Designing an antibody against ribosomal protein L23/L25

The target is a ribosomal protein L23/L25 N-terminal domain-containing protein from the fungal group Dikarya, possibly just one domain of it.

Target sequence: MKKIEENNTLVFIVDIKANKRQIKDAVKKLYDVDAVKVNTLIRPDGRKKAFVRLTPDVDALDIAATKLNIV

Starting antibody variable domains: VH: EVQLVESGGGVVQPGRSLRLSCAASGFTFSEYDMHWVRQAPGKGLEWVAVILGGSSSAYYADSVKGRFTISRDNSKSTLYLQMNNLRAEDTAVYYCARVLQSIDVKERRLYLIIDYWGQGTLVTVSS VL: QSVLTQPPSVSAAPGQKVTISCSGSSSNIGKSYVSWYQQLPGTAPKLLIYDNNKRPSGIPDRFSGSKSGTSATLGITGLQTGDEADYYCGTDEANSLFTVFGGGTKLTVL

The two are predicted to dock like this:
């Protein structure tokens, strides 16, 4: 919560072979937003967790809530 | 270790309300979307509601829309389901479940994985 | 009827192999990823297979999954009496935040 709001960041699981460029491209395709920075870490289960920081003109909480095809 | 523990189930009459809780531990709760999934006796699994990590945004199955409210308290690592105007068909074991949002970077697709389930709490609605 | 179609039951003897099918559509299995859940009698579901064919830590390799077109298959080899359970497939509609399930398959080990 605080980290996402303070850092304007989306969090995803990706394949371990995914690189930061591929992650940025996927986020652009899915949400039509630009990532400022992508950080990654490897989970104990071998999957990669990606932290995607968005530009200041985009609110990550709004993106998570409104850009997914929930209906 | 990841643990999800539901509570608040019981026997109630139609038209009454119950509030379910799910205590989460072993992970950073705010980073995950959460589901409620139910299972009527002898029946299959039915998704009920989702709440997004770090927000109050929520979505519901048509069968419960307007009657149920999912919420979370990230400071207490707790998920809630407020169930109003209960009906006989709401009788089920209610599970909370942790959801991973995953991206296939090749296909550029978002998808979901339910990776952990609680043990469930039984709600019986009978007159 | 459930969104995903599974046979209601399957059975086999200990040591044998079974397969459980899961049929969906182009908007769910065809464009997304299949998970399988094991529900032992009287217990909660447990993730058995994710990403169509991957096993979480602790799941033995005699459990396998595959996907082809709009269908998925769970395979169980070296069948044990402890495998007697209900098995559910699950997936999402493309780019949605909720899961649709199959109706479940009861596996009986004779």
């Amino acid at each position: 919560m605080k980290k996402i709001e303070e850092n304007n960041t989306l969090v995803f699981i990706v394949d371990i072979k995914a690189n930061k460029r591929q992650i940025k491209d996927a986020v652009k395709k899915l949400y039509d937003v630009d990532a400022v920075k992508v950080n990654t870490l490897i989970r104990p289960d071998g999957r990669k967790k990606a932290f995607v920081r968005l530009t200041p003109d985009v609110d990550a909480l709004d993106i998570a809530a409104t850009k997914l095809n929930i209906v | 270790e990841v643990q999800l523990v539901e509570s608040g189930g019981g026997v109630v009459q139609p038209g009454r309300s119950l509030r379910l809780s799910c205590a989460a531990s072993g992970f950073t709760f705010s980073e995950y979307d959460m589901h409620w999934v139910r299972q009527a006796p002898g029946k299959g699994l039915e998704w009920v509601a989702v709440i997004l990590g770090g927000s109050s945004s929520a979505y519901y199955a048509d069968s419960v829309k307007g009657r149920f409210t999912i919420s979370r308290d990230n400071s207490k690592s707790t998920l809630y389901l407020q169930m109003n105007n209960l009906r006989a068909e709401d009788t089920a074991v209610y599970y909370c479940a942790r959801v991973l949002q995953s991206i296939d970077v090749k296909e550029r697709r978002l998808y979901l994985i339910i990776d952990y389930w609680g043990q469930g709490t039984l709600v019986t609605v009978s007159s | 009827q459930s969104v995903l179609t599974q046979p209601p039951s399957v059975s086999a003897a200990p040591g044998q192999k079974v397969t459980i099918s899961c049929s969906g559509s182009s908007s769910n299995i065809g464009k997304s990823y299949v998970s399988w859940y094991q529900q032992l009698p009287g217990t909660a579901p447990k993730l058995l297979i994710y990403d169509n064919n991957k096993r979480p830590s602790g799941i033995p390799d005699r459990f396998s999954g595959s996907k082809s077109g709009t269908s998925a298959t769970l395979g169980i080899t070296g069948l044990q009496t402890g495998d007697e359970a209900d098995y559910y497939c699950g997936t999402d509609e493309a780019n949605s935040l909720f899961t649709v399930f199959g109706g479940g398959t009861k596996l009986t080990v004779l």

Numbering runs sequentially along each chain. The target's site includes a strand carrying Phe12, Ile13 and Val14, a helical face from Gln22 to Tyr31, a patch around Leu68, and the basic residues Arg43, Arg47 and Lys49.

All structures and outcomes here are computed, not measured. Each mutant is compared with the parent sequence, meaning the best design so far.

Heavy-chain Arg108, in CDR-H3, rests against target Ala26 and Lys29, while heavy-chain Arg109 grazes target Leu30. Would the Arg108→Leu/Arg109→Asn mutant bind less well than the parent sequence? Yes, it is predicted to bind less well and is dropped. Leucine keeps both partners, but asparagine finds none, and heavy-chain Leu110 loses target Leu30. That thinner coverage of the helix may contribute.

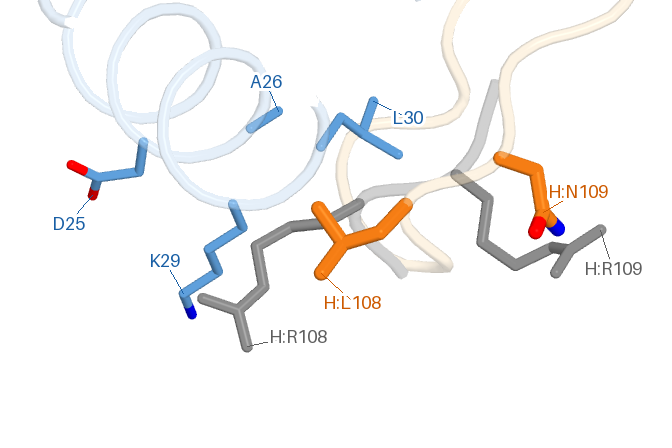
Heavy-chain Arg108→Leu/Arg109→Asn, with old side chains gray, new ones orange, and target Asp25, Ala26, Lys29 and Leu30 blue. Only one of the repeated predictions is pictured each time, with dashes for its possible hydrogen bonds; the text counts only contacts that most of the models share.

Heavy-chain Tyr59, in CDR-H2, touches target Ile70, and heavy-chain Val105, in CDR-H3, nestles among target Val14, Ala18, Gln22 and Ile23. Does Tyr59→Trp/Val105→Trp bind more tightly or more loosely? Far more loosely, by prediction, so the parent sequence stays. The mutant cannot be placed reliably on the target. Tryptophan may overfill the valine's niche, though either substitution could be responsible.

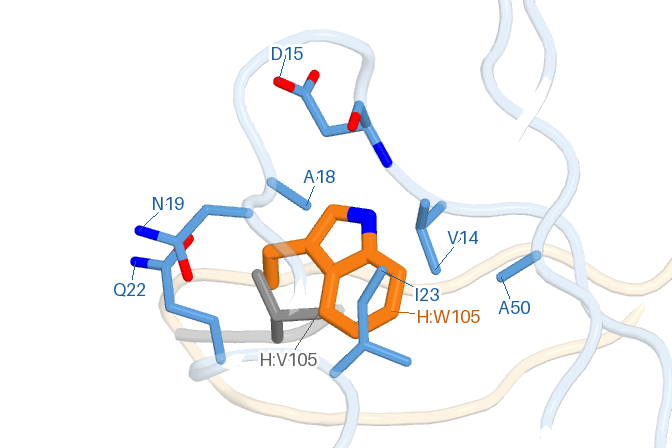
Heavy-chain Val105→Trp, laid onto the parent's pose, near target Val14, Ala18, Gln22 and Ile23.

Heavy-chain Lys106 has no lasting partner, heavy-chain Arg108 meets target Ala26 and Lys29, and light-chain Phe98, in CDR-L3, brushes target Ile70. Is heavy-chain Lys106→Ser/Arg108→Gly with light-chain Phe98→Leu bad news for binding? Yes, predicted binding falls, and the mutant is set aside. Leucine settles against target Ile70 and heavy-chain Glu107 gains a backbone hydrogen bond to target Lys29, but glycine hardly reaches the helix. Losing the long side chain probably outweighs those gains.

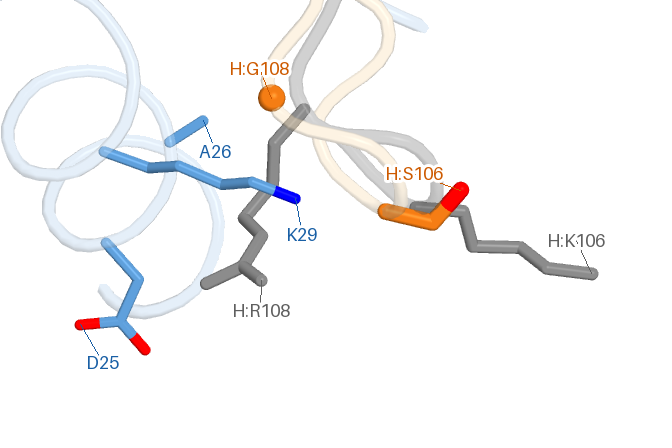
Heavy-chain Lys106→Ser/Arg108→Gly beside target Asp25, Ala26 and Lys29.

Heavy-chain Gly54, in CDR-H2, skims target Leu61, and heavy-chain Leu110, in CDR-H3, lies against target Phe12 and Leu30. What does Gly54→Asn/Leu110→Met do to binding? Nothing notable; predicted binding holds steady, and the parent sequence remains. Asparagine reaches target Leu61, methionine keeps only target Leu30, and heavy-chain Gln101 picks up target Phe12. Gains and losses appear to cancel.

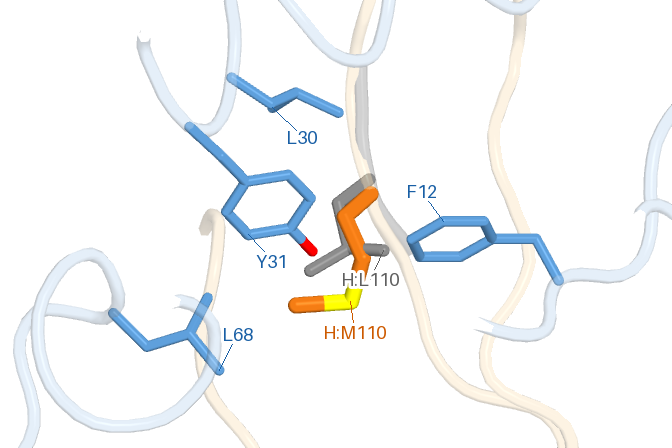
Heavy-chain Leu110→Met among target Phe12, Leu30, Tyr31 and Leu68.

Heavy-chain Ser55, in CDR-H2, contacts target Leu61, heavy-chain Arg109 grazes target Leu30, and light-chain Asp51, in CDR-L2, has no regular partner. Does heavy-chain Ser55→Phe/Arg109→Lys with light-chain Asp51→Ser show enhanced affinity? No, computed affinity is comparable, and nothing is carried forward. Phenylalanine adds target Ala64 while the other two gain nothing, suggesting that extra contact here counts for little.

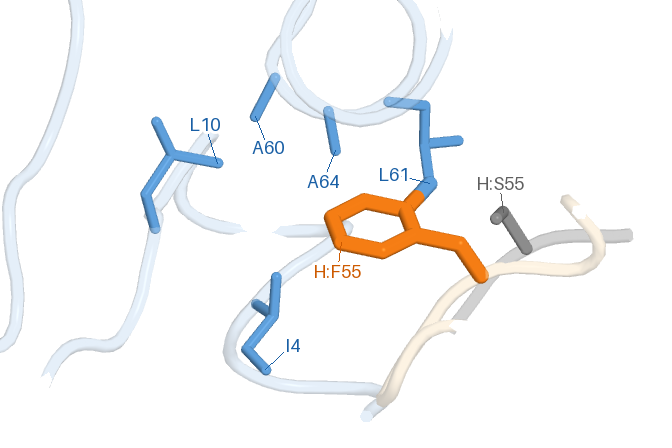
Heavy-chain Ser55→Phe near target Ala60, Leu61 and Ala64.

Light-chain Tyr50, in the framework, leans on target Arg47, and light-chain Leu97, in CDR-L3, on target Leu68. Would Tyr50→His/Leu97→Phe bind less well? Yes, far less well in the prediction, and it is discarded. No dependable binding arrangement emerges, so contacts cannot show whether the smaller histidine or the bulkier phenylalanine matters more.

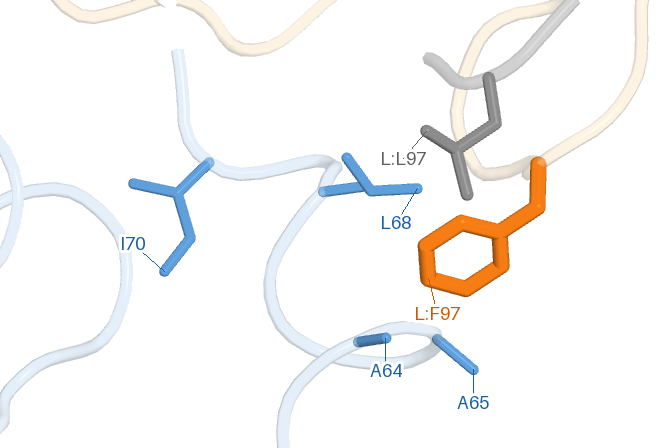
Light-chain Leu97→Phe near target Ala64, Ala65, Leu68 and Ile70.

Heavy-chain Ser30, in CDR-H1, makes no consistent contact, while heavy-chain Ser102, in CDR-H3, touches target Ile13. Is Ser30→Glu/Ser102→Leu bad news for binding? Yes, predicted binding drops sharply, and the parent sequence stands. The modelled complex is uncertain. Leucine may be too long to fit beside the target strand, though the glutamate cannot be ruled out.

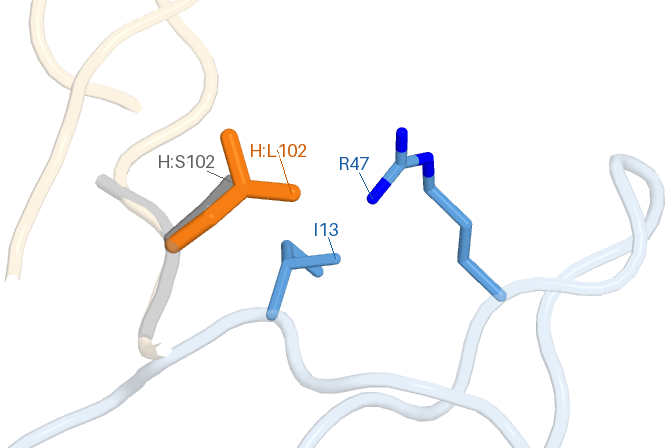
Heavy-chain Ser102→Leu beside target Ile13 and Arg47.

Heavy-chain Asp33, in CDR-H1, lacks a stable partner; heavy-chain Ile103, in CDR-H3, touches target Phe12 and Leu30 and shares a backbone hydrogen bond with target Ile13. What does Asp33→Asn/Ile103→Leu do to binding? It strengthens predicted binding, and the mutant becomes the parent sequence. Leucine keeps the backbone bond and target Phe12, trading target Leu30 for Val14 and Ala26. Heavy-chain Gln101 gains target Phe12, while heavy-chain Leu110 loses target Leu30. Leucine's shape may fit better between strand and helix, although removing the aspartate's charge could also help.

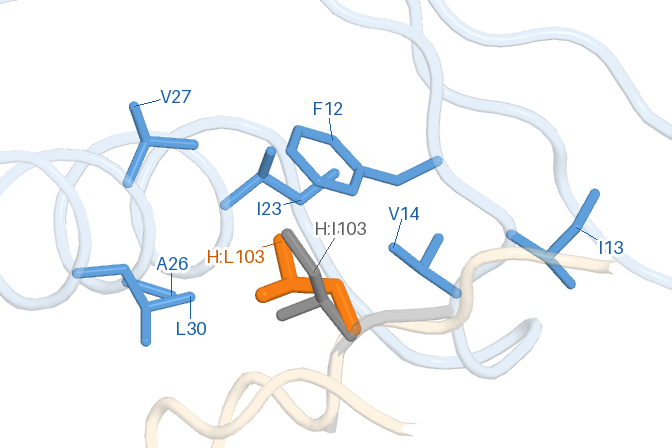
Heavy-chain Ile103→Leu among target Phe12, Ile13, Val14, Ala26 and Leu30.

In CDR-H3, heavy-chain Leu100 rests on target Ile13, which heavy-chain Ser102 now only brushes. Heavy-chain Gln101 touches target Phe12 and bonds backbone to backbone with target Ile13. Does Leu100→Asp/Gln101→Ile/Ser102→Val show enhanced affinity? Yes, computed affinity is enhanced, and all three join the parent sequence. Aspartate keeps target Ile13 and forms salt bridges with target Arg43 and Arg47. Isoleucine preserves the glutamine's contacts, and valine sits against target Ile13. Heavy-chain Asp115 also pairs with target Arg43, though light-chain Tyr50 loses target Arg47. Complementary charge and strand-favoring, beta-branched side chains may both contribute.

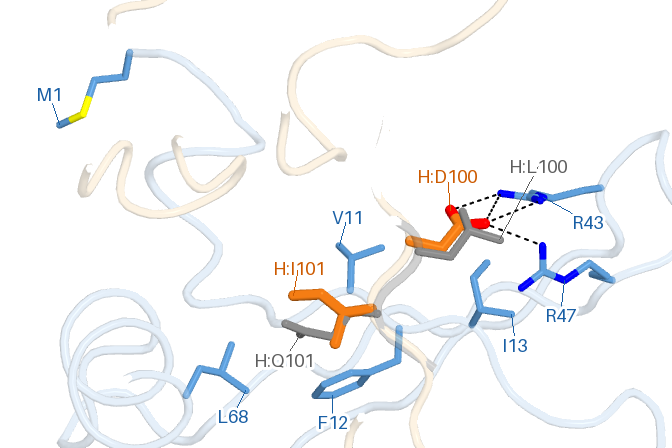
Heavy-chain Leu100→Asp/Gln101→Ile with target Phe12, Ile13, Arg43 and Arg47.

Heavy-chain Arg98, in CDR-H3, sits near the likewise positive target Arg43, and heavy-chain Leu110 now touches target Phe12, Leu30 and Leu68. Does Arg98→Gln/Leu110→Tyr bind more tightly or more loosely? More loosely, by prediction, so it is not kept. Glutamine removes the like-charge pairing. Tyrosine touches target Leu68 and hydrogen-bonds to its backbone, but gives up target Phe12 and Leu30. That lost hydrophobic contact seems to dominate.

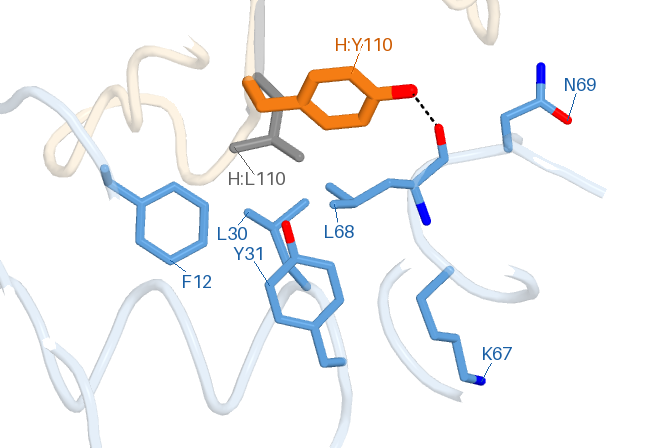
Heavy-chain Leu110→Tyr near target Phe12, Leu30 and Leu68.

Heavy-chain Val102 lies against target Ile13, and light-chain Leu97 against target Leu68. Would heavy-chain Val102→Arg with light-chain Leu97→Tyr bind less well? Yes, it is predicted to bind far less well and is dropped. There is no trustworthy structure to inspect. Both positions again receive larger side chains, so crowding at either is plausible.

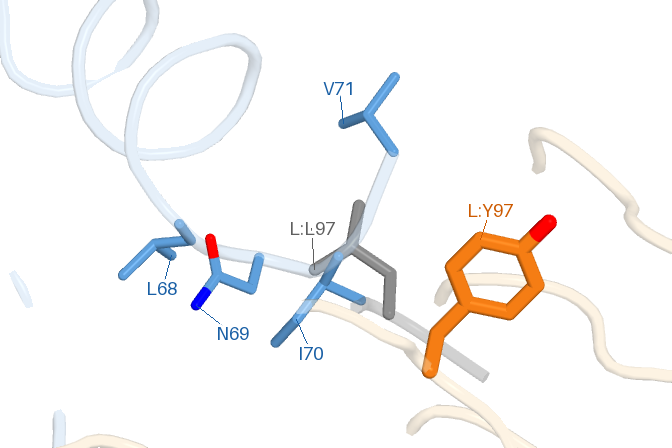
Light-chain Leu97→Tyr beside target Leu68, Asn69, Ile70 and Val71.

Heavy-chain Asp100 engages target Ile13, Arg43 and Arg47; heavy-chain Val105 touches target Ala18, Gln22, Ile23 and Ala26; and light-chain Asn95, in CDR-L3, meets target Ile70. What does heavy-chain Asp100→Trp/Val105→Ile with light-chain Asn95→Trp do to binding? It greatly weakens predicted binding, leaving the parent sequence unchanged. The antibody's placement is unresolved. Tryptophan cannot replace the aspartate's salt bridges, one possible cause among several.

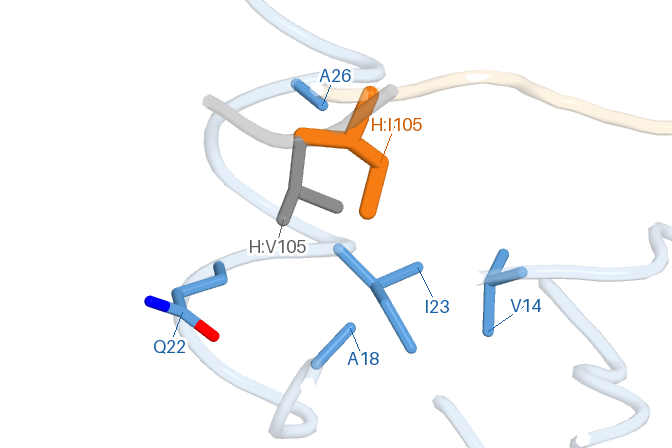
Heavy-chain Val105→Ile among target Val14, Ala18, Gln22, Ile23 and Ala26.

Heavy-chain Asp100 pairs with target Arg43 and Arg47, and heavy-chain Val105 fills the niche by target Ala18 and Ile23. Does Asp100→Asn/Val105→His show enhanced affinity? No, computed affinity is greatly diminished, and the mutant is discarded. No reliable complex emerges. Asparagine resembles aspartate without its charge, so lost attraction may matter, but the larger, polar histidine could equally disrupt the niche.

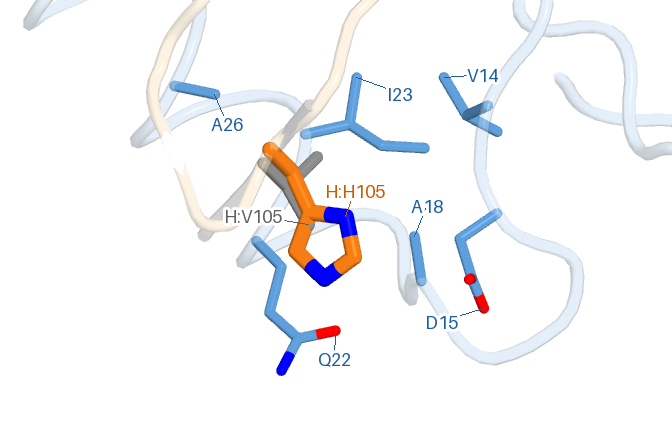
Heavy-chain Val105→His near target Ala18, Gln22, Ile23 and Ala26.

Heavy-chain Asp100 bridges target Arg43 and Arg47, while light-chain Tyr50 now only skims the latter. Does heavy-chain Asp100→Tyr with light-chain Tyr50→Asp bind more tightly or more loosely? Far more loosely, by prediction, so the parent sequence stays. The new tyrosine touches target Ile13 and hydrogen-bonds to target Arg47, with which the new aspartate forms a salt bridge. However, target Arg43 loses its bridges to heavy-chain positions 100 and 115, and heavy-chain Glu31 loses target Phe51. Pairing with target Arg47 alone apparently cannot compensate.

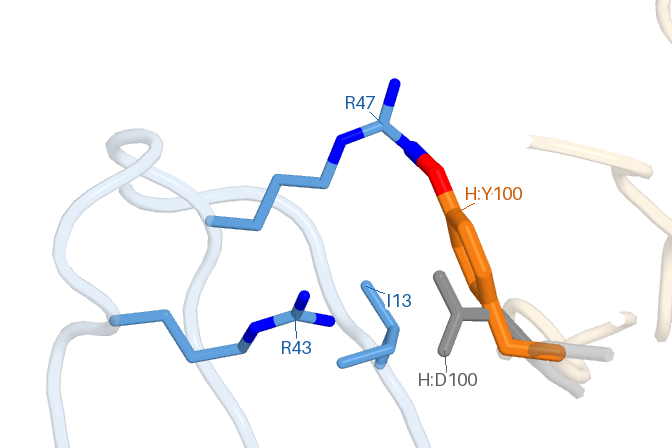
Heavy-chain Asp100→Tyr beside target Ile13, Arg43 and Arg47.

Heavy-chain Leu52, in CDR-H2, grazes target Ala64. Heavy-chain Arg108 lies along target Ala26 and Lys29, close to the latter's positive charge. Is Leu52→Ser/Arg108→Lys bad news for binding? No, it is good news for predicted binding, and both enter the parent sequence. Serine makes no lasting contact, while the new lysine keeps both helix partners without the close approach of like charges. Reduced repulsion may explain the gain, though the serine could contribute.

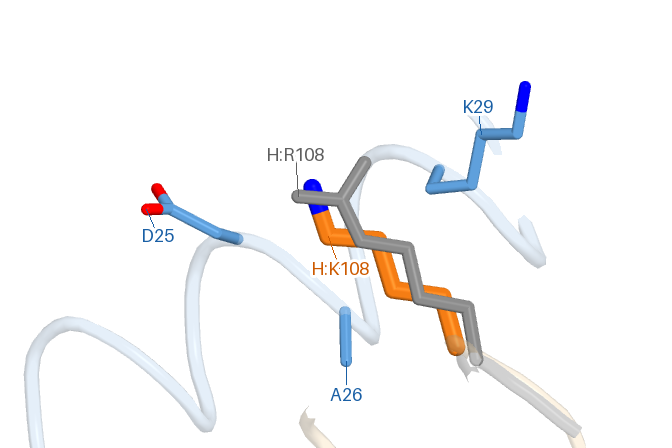
Heavy-chain Arg108→Lys beside target Asp25, Ala26 and Lys29.

Heavy-chain Asn33 and Ile51, in CDR-H1 and CDR-H2, have no regular target partners, while heavy-chain Val105 touches target Ala18, Gln22, Ile23 and Ala26. Would Asn33→Ile/Ile51→Tyr/Val105→Met bind less well? Yes, it is predicted to bind less well and is not kept. The antibody shifts: methionine misses target Ala18, heavy-chain Leu103 loses target Ala26, and heavy-chain Lys108 loses target Ala26 and Lys29. Methionine may push the loop off the helix, or the other substitutions may act indirectly.

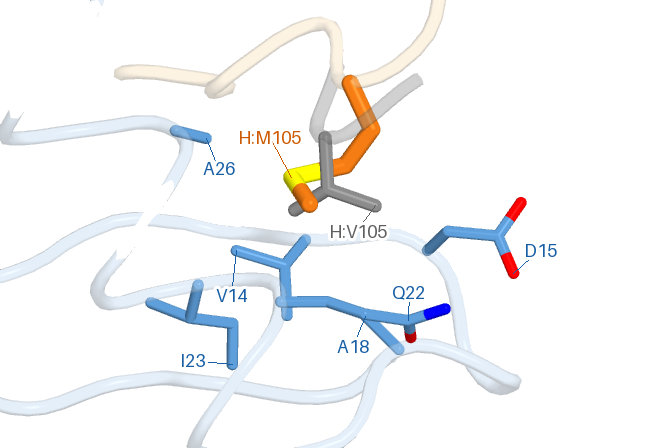
Heavy-chain Val105→Met near target Ala18, Gln22, Ile23 and Ala26.

The best design overall carries heavy-chain Asp33→Asn/Leu52→Ser/Leu100→Asp/Gln101→Ile/Ser102→Val/Ile103→Leu/Arg108→Lys and is predicted to bind far better than the starting antibody.

Final sequence: VH: EVQLVESGGGVVQPGRSLRLSCAASGFTFSEYNMHWVRQAPGKGLEWVAVISGGSSSAYYADSVKGRFTISRDNSKSTLYLQMNNLRAEDTAVYYCARVDIVLDVKEKRLYLIIDYWGQGTLVTVSS VL: QSVLTQPPSVSAAPGQKVTISCSGSSSNIGKSYVSWYQQLPGTAPKLLIYDNNKRPSGIPDRFSGSKSGTSATLGITGLQTGDEADYYCGTDEANSLFTVFGGGTKLTVL

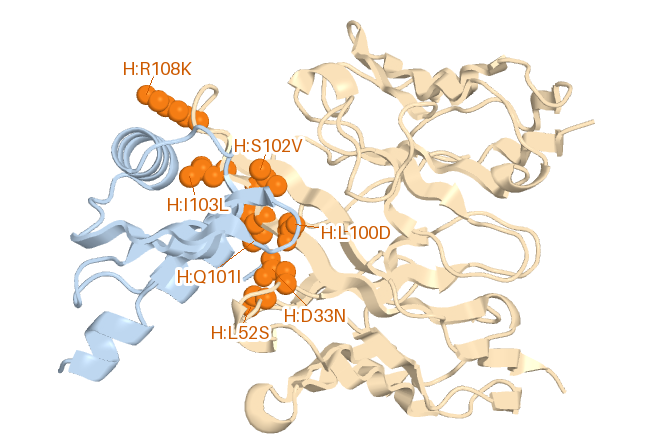
The final complex, with the target pale blue, the antibody pale orange, and side chains that differ from the start as orange spheres.

What does this target want from a binder? The predictions favor a CDR-H3 that hydrogen-bonds to the backbone of target Ile13 and covers that strand with moderately sized hydrophobic residues, here heavy-chain Ile101, Val102 and Leu103. They favor acids facing the basic patch: heavy-chain Asp100 for target Arg43 and Arg47, heavy-chain Asp115 for target Arg43, and heavy-chain Glu31 for target Lys49. Along the helices, they favor compact valine at heavy-chain 105, long, flexible lysine at heavy-chain 108, and aliphatic side chains at heavy-chain 110 and light-chain 97.

The predictions discourage removing the charge at heavy-chain 100, going larger than valine at heavy-chain 102 or 105, shortening heavy-chain 108 to leucine or glycine, and placing aromatic rings at heavy-chain 110 or light-chain 97. Because every mutant combines substitutions, each single-position preference remains an inference.